# Substitutions at a nanobody interface with a DUF523 protein

The surface covered by the binder comprised a helix, neighbouring strands and several loops of a DUF523 domain-containing protein from Eubacteriales. It mixed hydrophobic and charged side chains with exposed backbone groups. The binder was a nanobody of 125 residues.

Target sequence: MNREKKIVLATHCLLNVNAKVYGIANAKGGSNLIGELIAKGYGIIQLPCVEMAMYGSQRWGIVYEQNDFPAFREKCAELLKPIVYQVVDYAKHGYKISAVIGADYSPTCAVNITPKGDWGGEFIELNPYQKKIENLRVEKGMGVMMEELNKLISANNIETNFYAINEMDLQSYQEILNVL

Starting binder sequence: QVQLVESGGGVVQPGRSLRLSCAASGSTPGIYLVGWYRQAPGKQRELVASIITYNGGKNYADSVKGRFTISRDNSKNTMYLQMNSLKPEDTAVYYCYARKVEEDDDGEYVNYKYWGQGTQVTVSS

Structure prediction before any mutation:
Amino acid sequence: MNREKKIVLATHCLLNVNAKVYGIANAKGGSNLIGELIAKGYGIIQLPCVEMAMYGSQRWGIVYEQNDFPAFREKCAELLKPIVYQVVDYAKHGYKISAVIGADYSPTCAVNITPKGDWGGEFIELNPYQKKIENLRVEKGMGVMMEELNKLISANNIETNFYAINEMDLQSYQEILNVL
Amino acid sequence: QVQLVESGGGVVQPGRSLRLSCAASGSTPGIYLVGWYRQAPGKQRELVASIITYNGGKNYADSVKGRFTISRDNSKNTMYLQMNSLKPEDTAVYYCYARKVEEDDDGEYVNYKYWGQGTQVTVSS
């Protein structure tokens, strides 16, 4: 049995749903997508959960703007660096970096669409969530960590494709399996 | 296009319960927020409860917290509002609400808002 020399970088929560904001996990431990990719001969590199590193498990739900500041981006780069070093060495020696798999609707790990809004501030108004919910929107763009990963991959001329799961759409999982 | 149809409204005595349902039909992929608004006579429409679908986050107006529960059945594209311990102040037309994101022909992402026609809830002796 020989290694197939093909690798996928996967968003943290695909392998560990416990890193998601409390109360939003939709799996017991990790995604069946990861098991199926392993069965197809892919090696899996898990991307870091920068939100866990910065905020811990007791954090609330966030939007893109709350992670779009220098310290968070610097932490992304710091945590991604050892992974990018591995990816560069793999690519130099003929391994295929077949995909980066993110999670759409994530302010950190989205590839195509990410939530935006005016989510900060204190709970000092009567019914404070109405204004926040009314300002919430979903826009085209990567999450903050995925933007930083894309920069590092591009700077090192690594060829790969970015895909995203949509946890509300099981077809998105099958579409990834079909192209890999 | 998304169509939202409410049901379950009616007339009840104070302290009783009602359960509202909202069925969504049409092009439902991309719905990222669902919820209930209400409007009492002479007042502005106010958010009662909501679910952010992609993370399951729930939110309630202070006036209903602890009494109302929002839930969603993804397999049936239906959401519910369980209203317990109803008060005369809860009398209003209740509207089902959804927001959807969609990619247009130019590759841009557009956000749409959808409203049901409303269902009357009346709480009186």

All structures and outcomes here were computed, not measured, and real binding may differ. Residues are numbered sequentially along each chain, not by an antibody scheme. Each round altered the binder and compared the result with the best design so far, called the reference.

## Round 1: Y32N/L33F/T53I

The Y32N/L33F/T53I variant was predicted to reduce affinity greatly. In the starting binder's CDR1, Y32 had rested against target Y105, R137 and V138, and L33 against target I133, while T53 in CDR2 only grazed target M168. The variant could not be placed reliably on the target. Losing the tyrosine ring was a plausible cause, but no substitution could be singled out, and none was kept.

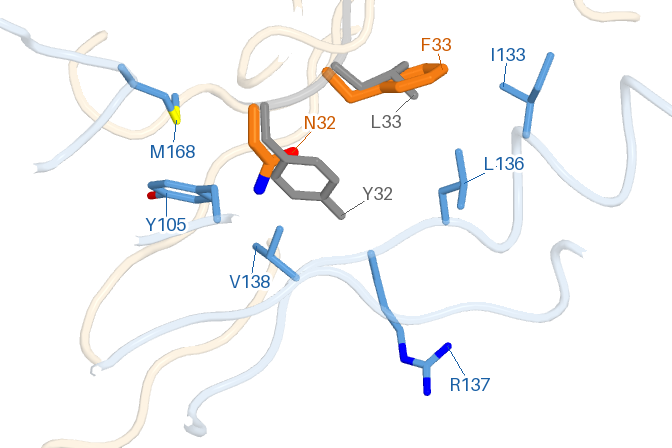
Y32N and L33F near target Y105, I133, R137 and V138, with old side chains gray, new ones orange and target residues blue. Only one of the repeated predictions is pictured each time, with dashes for its possible hydrogen bonds; some don't hold up in repeat predictions, and the text doesn't count them.

## Round 2: Y109R

Y109R appeared, in the model, to impair binding severely. This CDR3 tyrosine had lain against target I113 and K140, and with arginine no dependable bound structure emerged. A ring can cover both isoleucine and the hydrocarbon stem of lysine, whereas arginine probably brought an unfavourable positive charge close to K140. Tyrosine stayed.

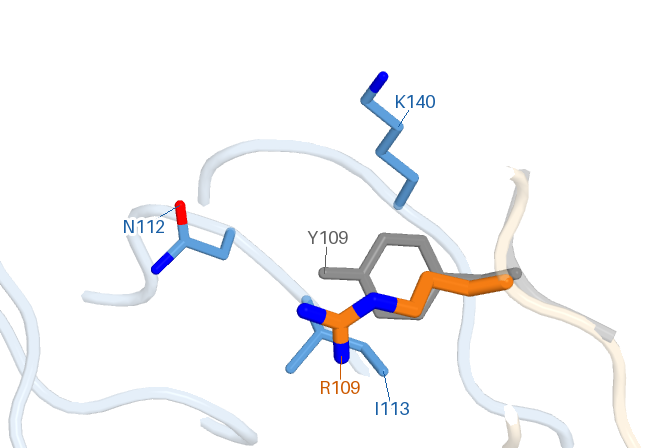
Y109R beside target N112, I113 and K140.

## Round 3: Y54F/R99K/K100Q

With Y54F/R99K/K100Q, predicted affinity was raised relative to the reference. In CDR2, F54 kept the tyrosine's contacts with target Y105 and P115 but lost that with M168. In CDR3, R99 had donated hydrogen bonds to the backbone of target I133 and L136. K99 preserved these and also reached E134, both bonding to its backbone and lying against it. Neither residue at binder position 100 made lasting contact.

Binder Y32 also gained a hydrogen bond to the target's L136 backbone. Lysine's compact amino group may have suited this cluster of carbonyls, although the credit could not be divided among the substitutions. The variant became the reference.

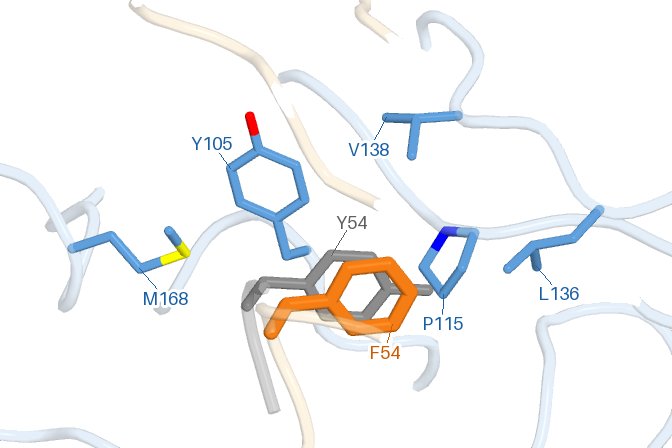
Y54F among target Y105, P115, L136, V138 and M168.

## Round 4: I52L

Computed affinity after I52L stood below that of the reference. In CDR2, isoleucine had nestled against target W119, I133 and L136, but leucine merely brushed L136. Binder F54 also lost contact with target P115. The isomers differ in where they branch, so shape probably mattered here beyond hydrophobicity. Isoleucine was retained.

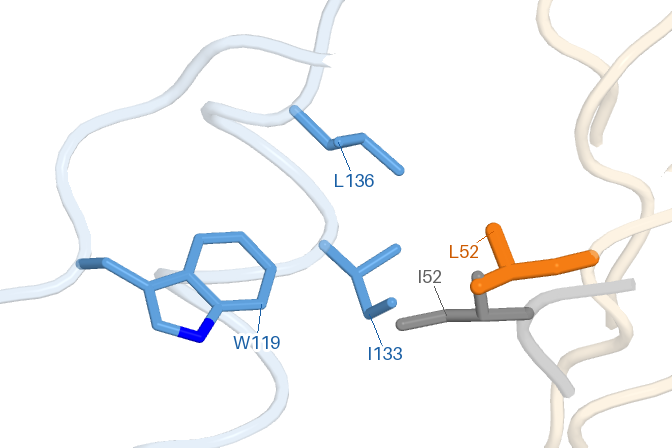
I52L beside target W119, I133 and L136.

## Round 5: G56E

The G56E form was expected to grip the target about as tightly as the reference. This CDR2 glycine had only skimmed target Y22, and glutamate found no stable partner. The added charge presumably remained in solvent, and the substitution was not adopted.

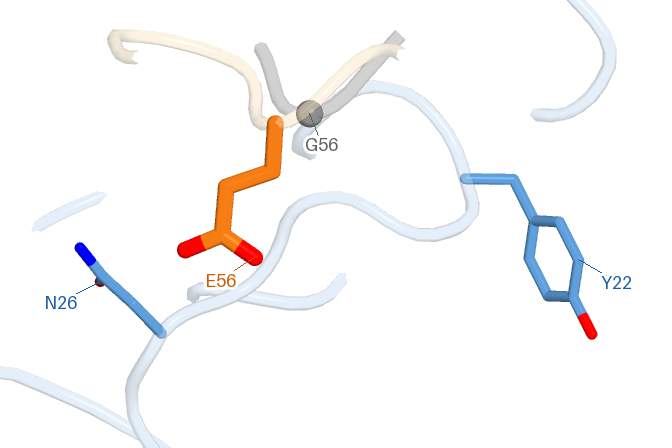
G56E near target Y22 and N26.

## Round 6: N59S

When N59S was made, predicted affinity was essentially preserved. Serine met target Y129, as this CDR2 asparagine had, suggesting that the amide was dispensable. Contacts of binder Y37 with target Q130 and binder N111 with target R137 lapsed at no evident cost. The reference stood.

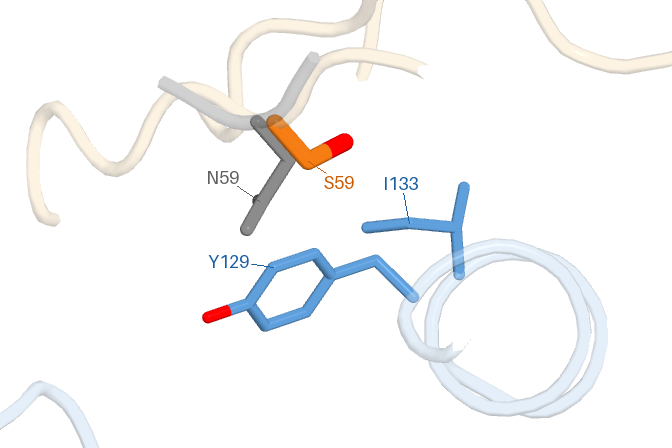
N59S near target Y129 and I133.

## Round 7: V101F

V101F was modelled as an affinity-reducing change. The CDR3 valine had sat against target Y105 and V138. Phenylalanine kept V138 but left Y105 for I113, E139 and K140. Meanwhile, binder Y109 lost target I113, and binder Y32 lost its hydrogen bond to the target's L136 backbone. The larger ring seemed to gain its contacts at its neighbours' expense, and valine was kept.

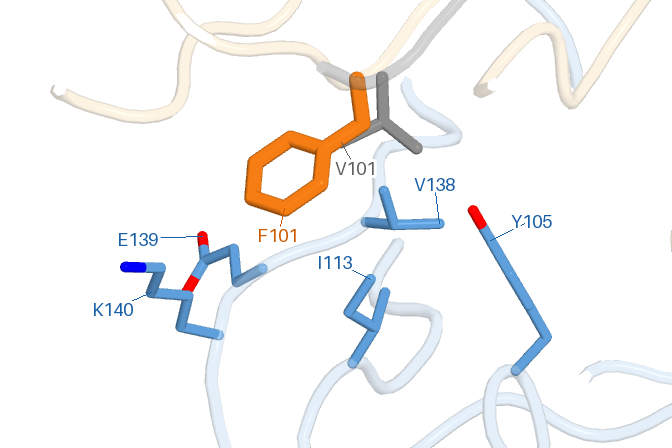
V101F among target Y105, I113, V138, E139 and K140.

## Round 8: N59A

N59A appeared to have little effect on predicted binding. Alanine still touched target Y129, and binder F54 picked up a contact with target M168. Together with the serine result, this suggested that a small side chain sufficed, whether polar or not. The reference kept asparagine.

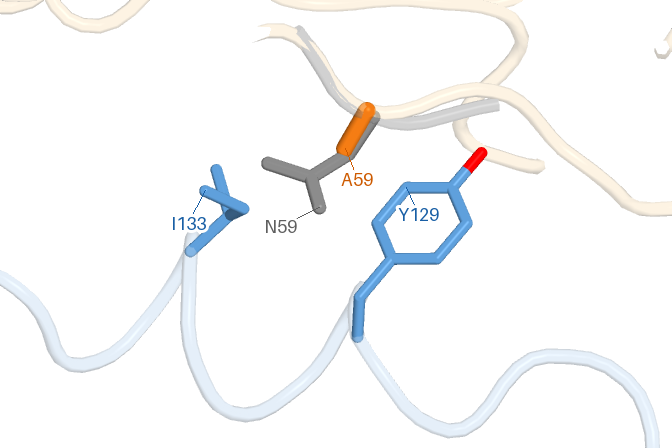
N59A near target Y129 and I133.

## Round 9: F54D/N59S/G107D

For F54D/N59S/G107D, computed affinity was sharply lowered, and the model settled on no convincing complex. Binder F54 had contacted target Y105 and P115, while G107 in CDR3 had lain at the fringe of target K140. Since N59S alone was tolerated, suspicion fell on the aspartates. One replaced a ring with a charge on a hydrophobic surface, and the other removed glycine's flexibility. Their effects could not be separated, and the variant was discarded.

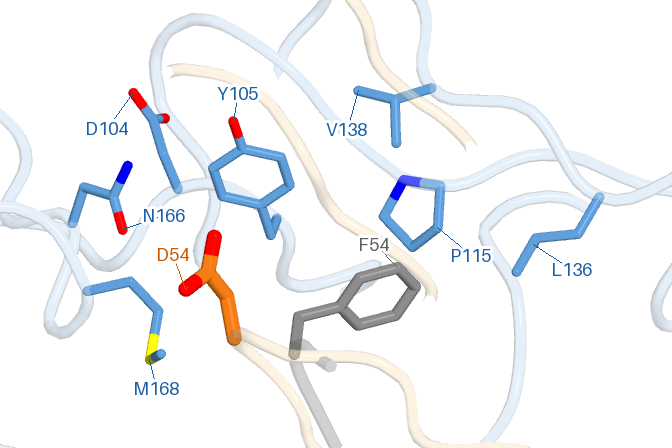
F54D near target D104, Y105, P115, L136 and M168.

## Round 10: G57E

Predicted affinity after G57E stood above that of the reference. This CDR2 glycine had made only glancing contact with target Y22, whereas glutamate formed a salt bridge with target K132. Binder L47 and N59 also gained interactions with target Y129. The contrast with G56E suggested that an acid helped only where it could reach a partner. G57E was carried forward.

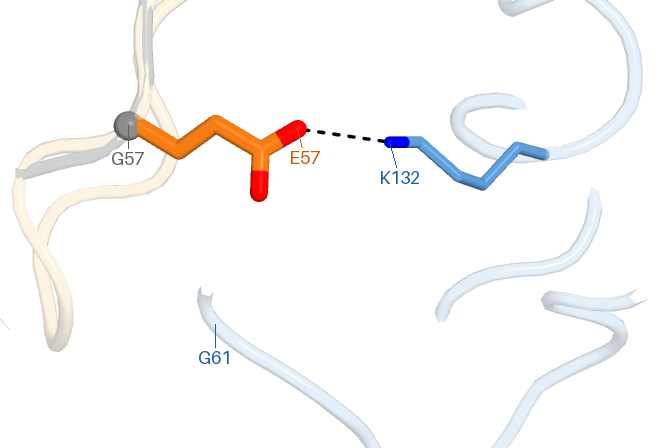
G57E with target G61 and K132.

## Round 11: S50F

The S50F form was predicted to hold the target about as firmly as the reference. The CDR2 serine had scarcely reached target Y129 and I133. Phenylalanine pressed against both, but binder I52 lost I133, and the framework residue Y37 lost its hydrogen bond to target E134. Binder E57 exchanged its salt bridge for a hydrogen bond to target W119. Gains and losses apparently cancelled, and serine remained.

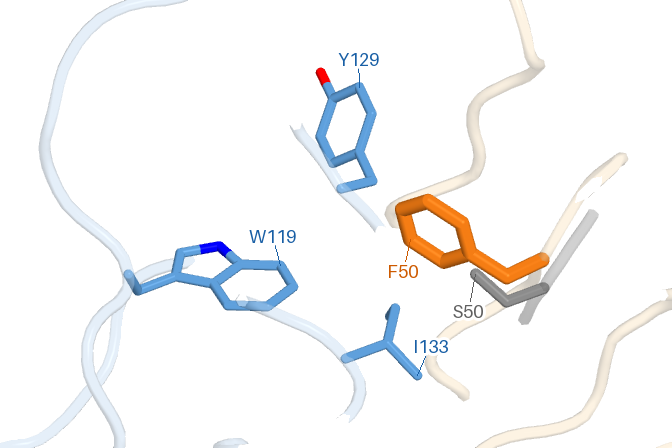
S50F beside target W119, Y129 and I133.

## Round 12: T53L

Where T53L was made, modelled affinity climbed. Threonine had been at the edge of target I24 and M168. Leucine settled against M168, and the adjacent binder F54 gained contact with target L136. A longer, nonpolar side chain probably suited the methionine better. This variant became the reference.

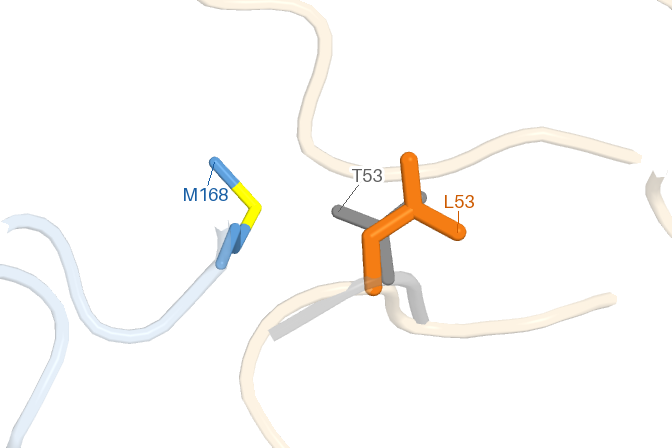
T53L next to target M168.

## Round 13: K113H

K113H was computed to be roughly affinity-neutral. Neither lysine nor histidine at this CDR3 position engaged the target consistently. Binder L53 lost its contact with target M168 without a clear penalty, a caution against attributing the previous gain to that contact alone. The substitution was not kept.

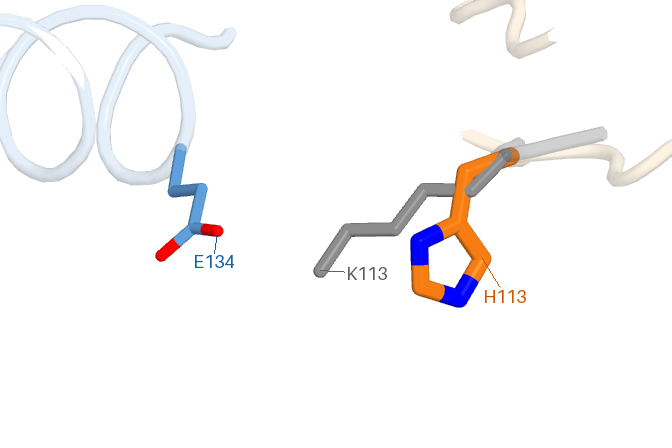
K113H in the vicinity of target E134.

## Round 14: L33F/N55T/V101F

L33F/N55T/V101F appeared to weaken predicted binding. Binder F33 met target I133, as leucine had. In CDR2, T55 lay against target I24 and I62, where asparagine had only brushed I24 and G61. Binder F101 again abandoned target Y105 for I113, E139 and K140, and binder Y32 lost its interactions with target Y105 and L136. The resemblance to round 7 made V101F the likely cause, although the other substitutions were never tested alone. None was adopted.

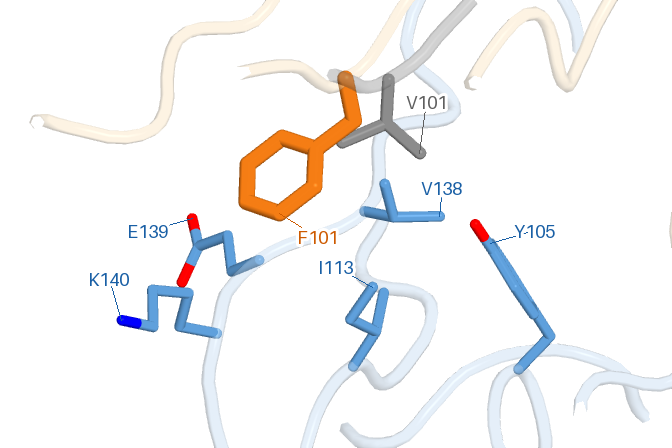
V101F among target Y105, I113, V138, E139 and K140.

## Round 15: I52L

When I52L was tried on the updated reference, predicted affinity was again lowered. Leucine now contacted target W119 and L136 but still missed I133, and the salt bridge between binder E57 and target K132 disappeared. Loss of I133 was common to both attempts, supporting the inference that isoleucine's shape fitted better. The reference was unchanged.

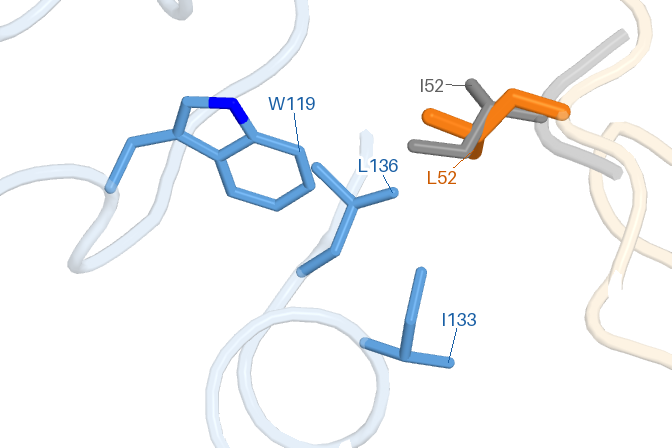
I52L beside target W119, I133 and L136.

## The final design

The best design came from round 12 and carried T53L/Y54F/G57E/R99K/K100Q. Its interface was modelled with confidence, and it was predicted to bind far better than the starting nanobody.

Final binder sequence: QVQLVESGGGVVQPGRSLRLSCAASGSTPGIYLVGWYRQAPGKQRELVASIILFNGEKNYADSVKGRFTISRDNSKNTMYLQMNSLKPEDTAVYYCYAKQVEEDDDGEYVNYKYWGQGTQVTVSS

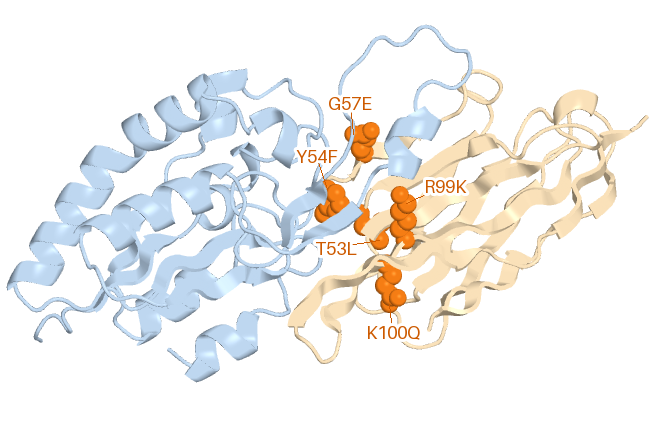
The final complex, with the target pale blue, the binder pale orange and side chains that differ from the start as orange spheres.

## What this target wants from a binder

The predictions favoured closely fitted hydrophobic side chains on the binder: isoleucine at 52 against target W119, I133 and L136, leucine at 53 beside M168, and a compact valine at 101 between Y105 and V138. Binder Y109 supplied a ring over target I113 and K140. The rings of binder Y32 and F54 flanked target Y105, although their importance was inferred only from combined substitutions.

The favoured polar groups had definite partners. Binder E57 paired with target K132, and binder K99 bonded to the backbone of target I133, E134 and L136. Binder Y37, L47 and N111 added hydrogen bonds but were never varied. Binder positions 50, 56, 59 and 113 tolerated the replacements tried.

The predictions argued against arginine at binder position 109, leucine at 52 and a bulky ring at 101, and less directly against removing the rings at 32 and 54. New contacts were worth pursuing chiefly where they left the neighbouring interactions intact.